The starting design is a 117-residue nanobody modelled against thiamine biosynthesis protein S from Chrysochromulina. Every structure and every verdict on binding here comes from computation, with no experiment behind it.

The target sequence: MQKQLKILKINGFKCFFQEPFSVLELTNYMGFNKNVIVVDYNGYILEVTSWPKTFLKHNDCLEILSMAGGG

The starting nanobody, numbered sequentially rather than by an antibody scheme: QVQLVESGGGLVQAGGSLRLSCAASGIFSRIKEVAWYRQDPGKQRALVARISSDGSTNYDDSVKGRFTISRDNAKNTVHLQMNSLKPEDTAVYYCNARFPRLLMEYWGQGTQVTVSS

Predicted starting complex, target first:
Amino acid sequence: MQKQLKILKINGFKCFFQEPFSVLELTNYMGFNKNVIVVDYNGYILEVTSWPKTFLKHNDCLEILSMAGGG
Amino acid sequence: QVQLVESGGGLVQAGGSLRLSCAASGIFSRIKEVAWYRQDPGKQRALVARISSDGSTNYDDSVKGRFTISRDNAKNTVHLQMNSLKPEDTAVYYCNARFPRLLMEYWGQGTQVTVSS
Repeated sequence: MQKQLKILKINGFKCFFQEPFSVLELTNYMGFNKNVIVVDYNGYILEVTSWPKTFLKHNDCLEILSMAGGG
Repeated sequence: QVQLVESGGGLVQAGGSLRLSCAASGIFSRIKEVAWYRQDPGKQRALVARISSDGSTNYDDSVKGRFTISRDNAKNTVHLQMNSLKPEDTAVYYCNARFPRLLMEYWGQGTQVTVSS
């Protein structure tokens, strides 16, 4: 089965992925502390409880925001 | 975005030691796969040492036993301890960070190492 490249934008930077990624898996892979960030998924704030069940799709856009002192 | 800043280069006599550091900053909080490369003018960058996400290391044969790559996760830094330096080790040393699952790669601006005889 041929591998298929998918496009993802993270904070404006284009990335590519082939294997399935949940939002939880992505944030762990990038080394973020989930307790101090907010994820904007395609224009909407994604609640942390949804991260393990939200799988990245071709052309998804993520904005990862750091929560300074609050949440 | 990852920003890599190398430090620790300089001039040293043959047989001496240097410790290179690569500090990462930006929106990514931890470097997963980091390597040191070195380059002579007009040549391709050549791998010196790599540390993978699981902590395993790989060295070019010319530096085995003399160089040690290590990672400090608390400071988000990677080091290259260079012992028993030879004039042949003279080069610009570059830090390289990779995120293979995202097909991302970053390079530092390089630090000069000069080993005099």

The nanobody sits mainly on its CDR3 loop. Its Leu102 lies among the target's Cys15, Phe21, Leu26, Tyr29 and Met30, and makes a backbone hydrogen bond with the target's Phe16. Nearby, the binder's Phe99 and Arg101 lean on the target's Tyr29, while CDR1 touches the target's Asn11 and the stretch from Tyr29 to Gly31. Each trial alters the parent sequence, meaning the best design so far.

Does F99Y+P100K+R101L favour or disfavour binding to the target? It is predicted to disfavour it strongly. In the parent, the binder's Phe99 rests on the target's Tyr29 and Pro100 grazes it, while Arg101 lies against the target's Phe21 and Tyr29 and hydrogen bonds to the Pro20 backbone. The variant has no reliable pose. Leucine cannot make arginine's side-chain hydrogen bond, and lysine lacks proline's rigidity, but the blame cannot be divided among three simultaneous substitutions.

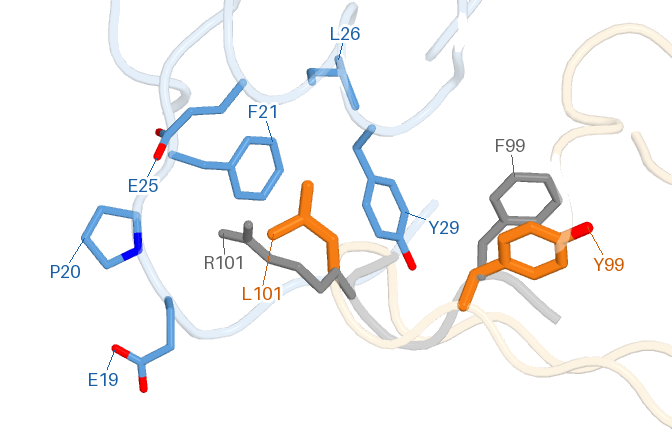
R101L and F99Y near the target's Pro20, Phe21 and Tyr29, with old side chains in gray, new ones in orange and target residues in blue. The close-ups each come from a single predicted structure, whose polar contacts are dashed; some don't hold up in repeat predictions, and the text doesn't count them.

In which direction does I27R+S29D push binding? Downward, by the prediction. In CDR1, Ile27 rests against the target's Asn11, which arginine only brushes. The binder's Ser29 has no consistent partner, and aspartate merely skims the target's Phe32. Two charges arrive without gaining a salt bridge, which may explain the decline.

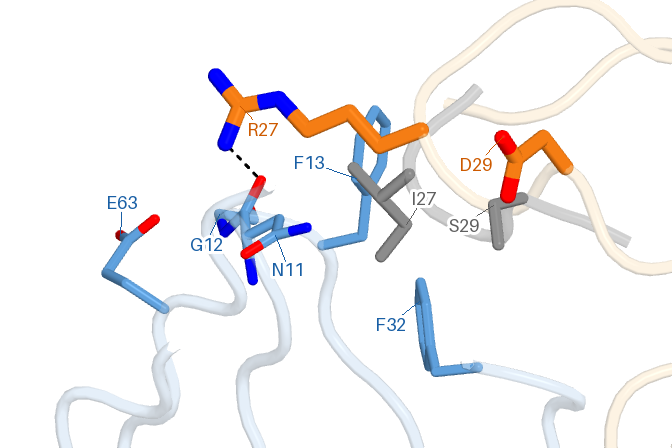
I27R and S29D near the target's Asn11, Phe13 and Phe32.

Would I27N+L103R make the binder better? Probably not; predicted binding looks unchanged. The binder's Asn27 trades contact with the target's Asn11 for a hydrogen bond to Ser66. Its Arg103 keeps leucine's contact with the target's Phe16, reaches Leu5 and hydrogen bonds to Gln18. Elsewhere, the binder's Arg101 exchanges its bond to the target's Pro20 for a salt bridge with Glu19. The new contacts bring no net gain, so the parent stays.

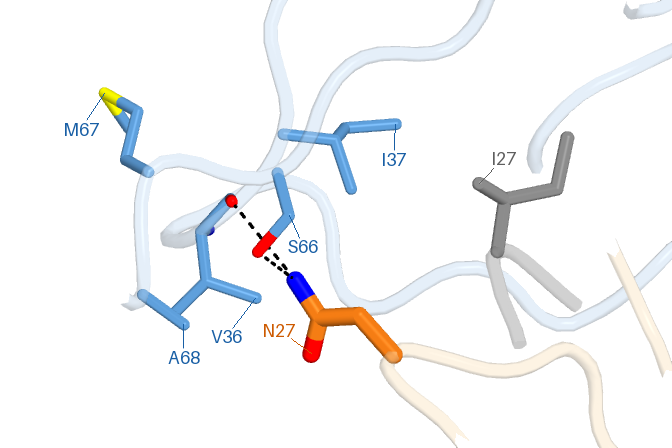
I27N near the target's Val36, Ile37 and Ser66.

Does P100W help or hurt? It hurts predicted binding badly. The binder's Pro100 hardly meets the target's Tyr29, yet tryptophan here leaves the complex without a dependable pose. Proline's ring restricts the backbone, so a reasonable inference is that it shapes CDR3 for the neighbours that do make contact.

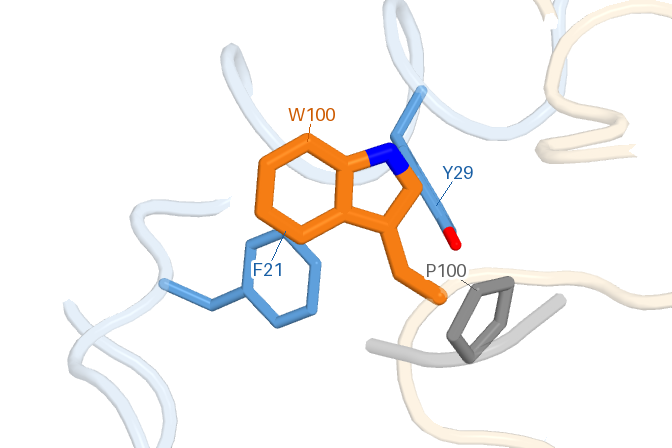
P100W, laid onto the parent's pose, beside the target's Phe21 and Tyr29.

Is I27F+F99V+L102M favourable or unfavourable for binding? The model finds it very unfavourable. The substitutions replace the binder residues touching the target's Asn11, its Tyr29 and the hydrophobic pocket around Leu26, and no convincing pose emerges. Valine has less reach than phenylalanine and methionine is more flexible than leucine, so staying hydrophobic may not be enough to preserve the fit.

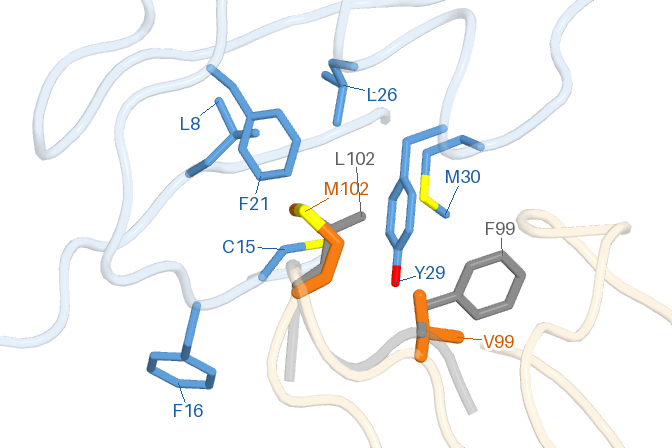
L102M and F99V among the target's Cys15, Phe21, Leu26, Tyr29 and Met30.

Which way does R30N+E33A+R98E move binding? Nowhere; the prediction stays about level. Asparagine at binder position 30 touches the target's Gly31 just as arginine does, and binder positions 33 and 98 have no lasting contact before or after. Elsewhere, a backbone hydrogen bond to the target's Phe16 is lost and one to Lys14 appears. These three charges seem to matter little as a set, and the parent is kept.

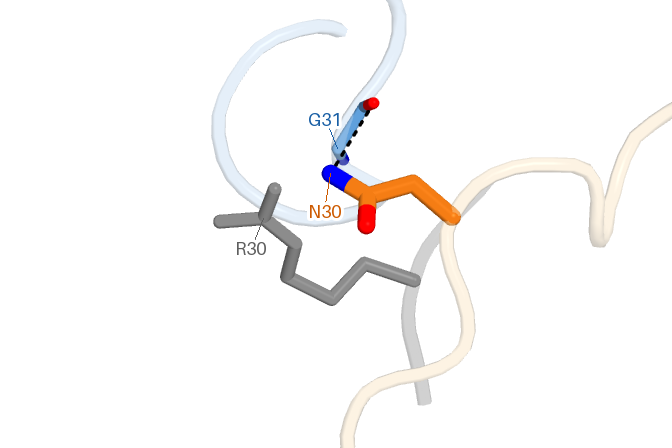
R30N beside the target's Gly31.

Would F28M+L102F improve the binder? Probably not; it looks worse in the prediction. The parent's Phe28 lies on the target's Met30 and its Leu102 fills the pocket, but the variant cannot be placed with confidence. A broad, rigid ring may fit poorly where leucine sits, although losing the CDR1 ring could also be responsible.

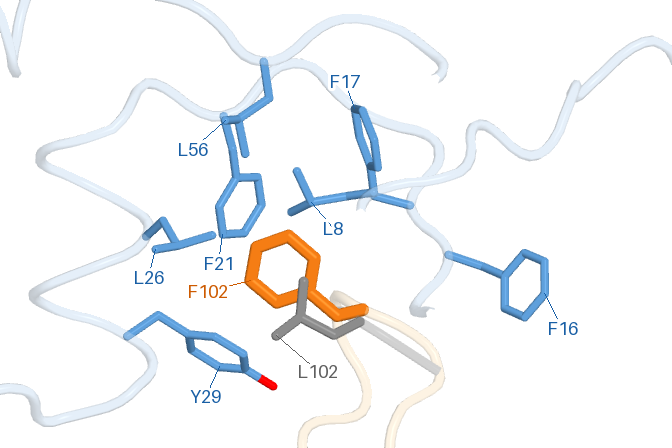
L102F near the target's Phe16, Phe21, Leu26 and Tyr29.

Is L102I+M104L a help or a hindrance? A help, the model says. The binder's Ile102 gives up the target's Tyr29 but keeps Cys15, Phe21, Leu26, Met30 and the backbone bond with Phe16. Its Leu104 sits on the target's Cys15, as methionine does. Around them, the binder's Phe99 gains the target's Met30, Ile27 gains Phe32, and Arg101 swaps the Pro20 bond for a salt bridge with Glu19.

Branched, less flexible side chains may seat the loop more snugly, though neither substitution is tested alone. Both enter the parent sequence.

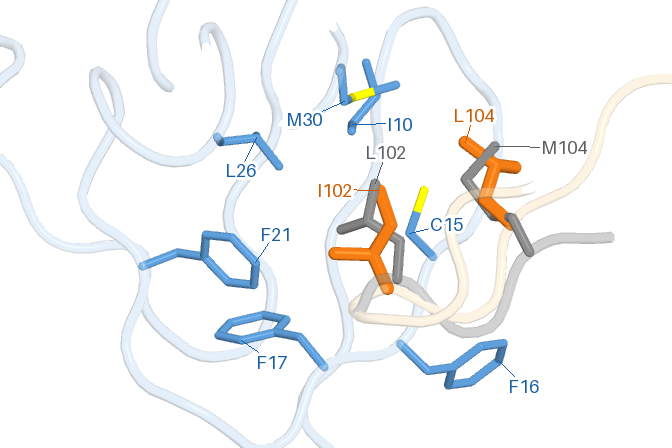
L102I and M104L against the target's Cys15, Phe16, Phe21, Leu26 and Met30.

Does G26Y+F99N favour or disfavour binding? It is expected to disfavour it heavily. The binder's Gly26 only skirts the target's Asn33 and Val36, while its Phe99 now covers Tyr29 and Met30. The variant finds no trustworthy pose. Small, polar asparagine is a poor stand-in for a ring on that surface, and tyrosine may crowd the space beside glycine; either could account for the loss.

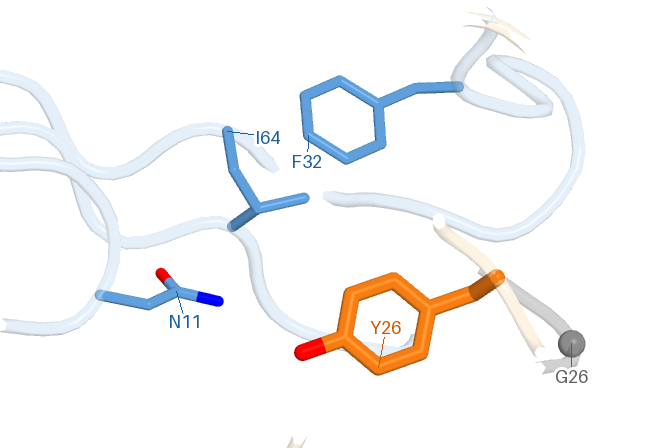
G26Y, laid onto the parent's pose, near the target's Asn11, Phe32 and Ile64.

In which direction does R101Y+L104W push binding? Sharply downward, as computed. Tyrosine cannot reproduce the salt bridge from the binder's Arg101 to the target's Glu19, and tryptophan is much bulkier than the leucine resting on the target's Cys15. Lost charge and crowding are both plausible causes, but the pose is too uncertain to tell them apart.

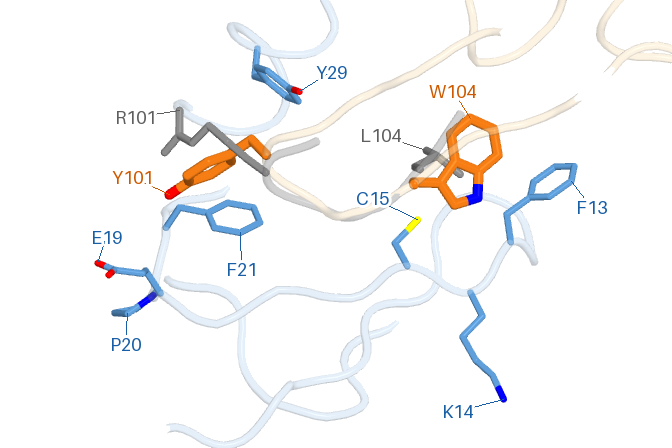
R101Y and L104W near the target's Cys15, Glu19, Phe21 and Tyr29.

Would I27V+F99L+L103W make a better binder? Probably not; predicted binding looks far worse. The parent's Ile27 touches the target's Phe32 and Ile37 and makes a backbone bond with Asn33, whereas valine touches Phe13 and Phe32. The binder's Leu99 still meets the target's Tyr29 and Met30, and its Trp103 spreads from Phe16 to Leu5, Phe17 and Gln18.

However, the binder's Arg101 loses its salt bridge, and the backbone bond with the target's Phe16 passes from Ile102 to Trp103. This suggests that the loop shifts, and that the added contacts do not repay what it gives up.

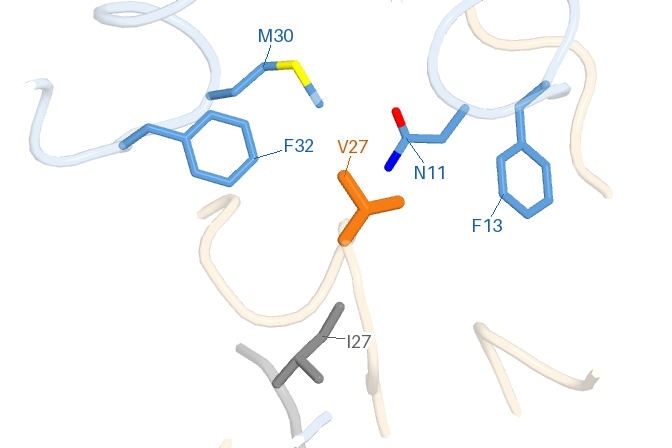
I27V near the target's Asn11, Phe13, Met30 and Phe32.

Does P100D help or hurt? It is predicted to hurt a great deal. Proline's faint contact with the target's Tyr29 gives way to no settled pose at all. Small, charged aspartate fares as poorly as bulky tryptophan, which supports the inference that the binder depends on proline's backbone geometry.

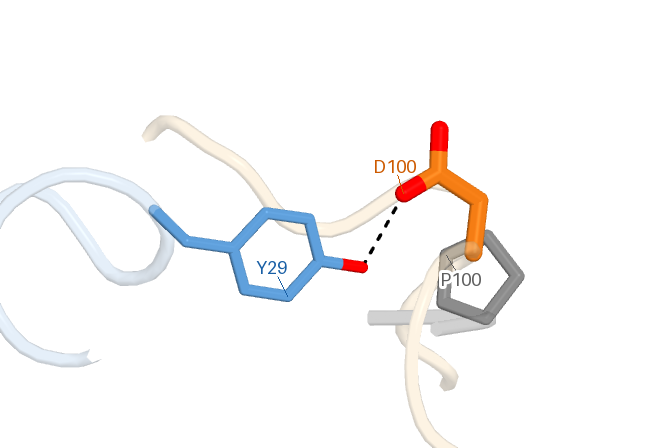
P100D beside the target's Tyr29.

Is S29V+K32G+P100F favourable or unfavourable for binding? Strongly unfavourable, in the model. In this parent, the binder's Ser29 touches the target's Asn33 and hydrogen bonds to the Gly31 backbone through both its main chain and its hydroxyl, a group valine lacks. The binder's Lys32 and Pro100 only graze the target's helix around Tyr29. No credible pose remains, and since replacing proline is costly by itself, little can be concluded about the other two substitutions.

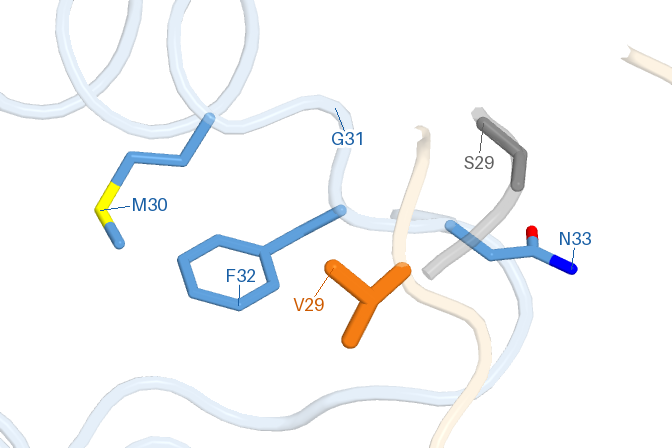
S29V, laid onto the parent's pose, near the target's Gly31, Phe32 and Asn33.

Which way does L103F move binding? Nowhere; it is predicted to stay roughly put. Phenylalanine keeps leucine's contact with the target's Phe16 and adds Leu5. As with arginine here, reaching further brings no evident reward, and the parent keeps leucine.

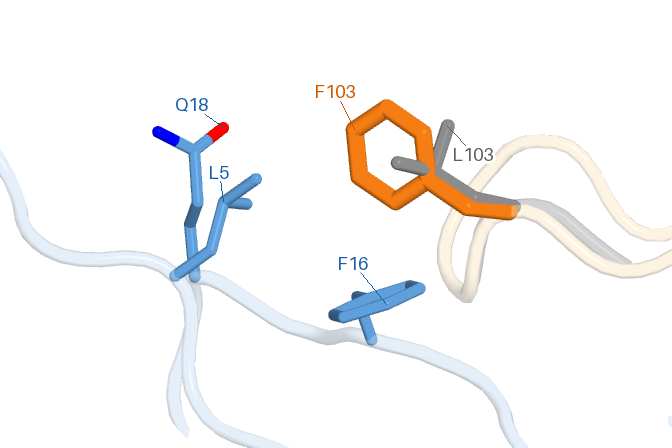
L103F beside the target's Leu5, Phe16 and Gln18.

Would Y106F make the binder better? Probably, yes, going by the prediction. The binder's Tyr106 lies against the target's Phe13, and phenylalanine holds that contact while adding Met30. Only a hydroxyl is removed, so the bare ring presumably settles more comfortably against these two nonpolar side chains. Y106F joins the parent sequence.

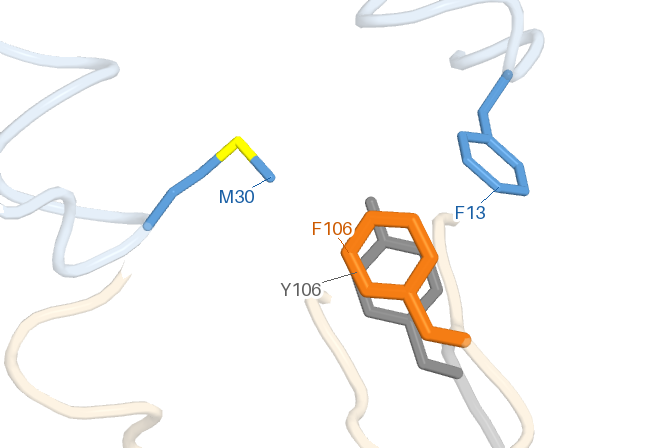
Y106F beside the target's Phe13 and Met30.

Does I102A help or hurt? It hurts modelled binding severely. Alanine retains the backbone bond with the target's Phe16 and touches Phe17, but loses isoleucine's contacts with Cys15, Phe21, Leu26 and Met30. A single methyl group evidently leaves the pocket underfilled, and the backbone bond does not make up for it.

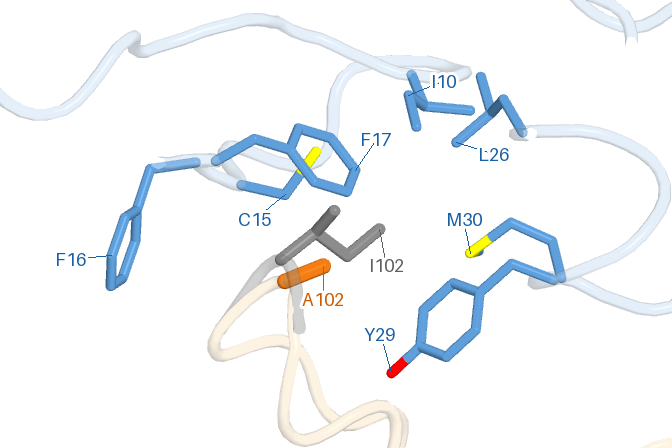
I102A among the target's Cys15, Phe16, Phe17, Leu26 and Met30.

Does F28Y+V34I+L103N favour or disfavour binding to the target? It is predicted to favour it. The binder's Tyr28 lies on the target's Phe32, as phenylalanine does in the parent. Its Asn103 keeps leucine's contact with the target's Phe16, and binder position 34 has no regular target contact with either side chain. These unchanged contacts do not explain the gain, and no substitution can be singled out. All three are carried forward.

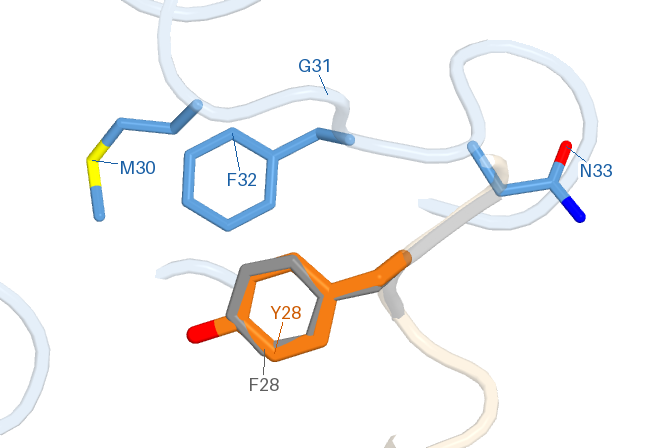
F28Y near the target's Met30, Gly31, Phe32 and Asn33.

The best design overall therefore carries F28Y+V34I+L102I+L103N+M104L+Y106F. Its modelled interface is confident, and it is predicted to bind far better than the starting nanobody.

Its sequence: QVQLVESGGGLVQAGGSLRLSCAASGIYSRIKEIAWYRQDPGKQRALVARISSDGSTNYDDSVKGRFTISRDNAKNTVHLQMNSLKPEDTAVYYCNARFPRINLEFWGQGTQVTVSS

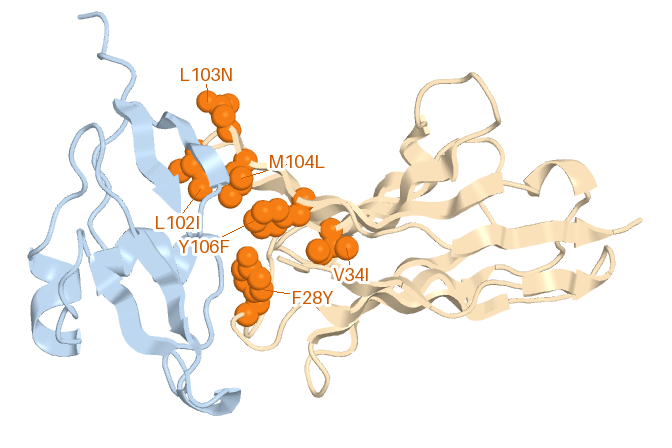
The whole final complex, with the target in pale blue, the binder in pale orange and the side chains that differ from the start as orange spheres.

For this target, the predictions favour a CDR3 that places a branched aliphatic side chain, best of all isoleucine among those tried, at position 102. It fills the pocket formed by the target's Cys15, Phe21, Leu26 and Met30 while its backbone pairs with Phe16. On one side, the favoured binder has Phe99 on the target's Tyr29 and Met30, Pro100 apparently shaping the loop, and Arg101 reaching the target's Glu19. On the other, its Leu104 and Phe106 cover the target's Phe13, Cys15 and Met30. In CDR1, its Ile27 and an aromatic ring at position 28 meet the target's Phe32, and its Ser29 bonds to the target's Gly31. Binder position 103 accepts both polar and nonpolar side chains.

The clearest things to avoid, by these predictions, are replacing the binder's Pro100 and shrinking position 102 to alanine. Every variant that replaces its Phe99 or Arg101, puts methionine or phenylalanine at 102, or adds tryptophan at 103 or 104 also fares worse, though always alongside other substitutions, so those warnings are less certain.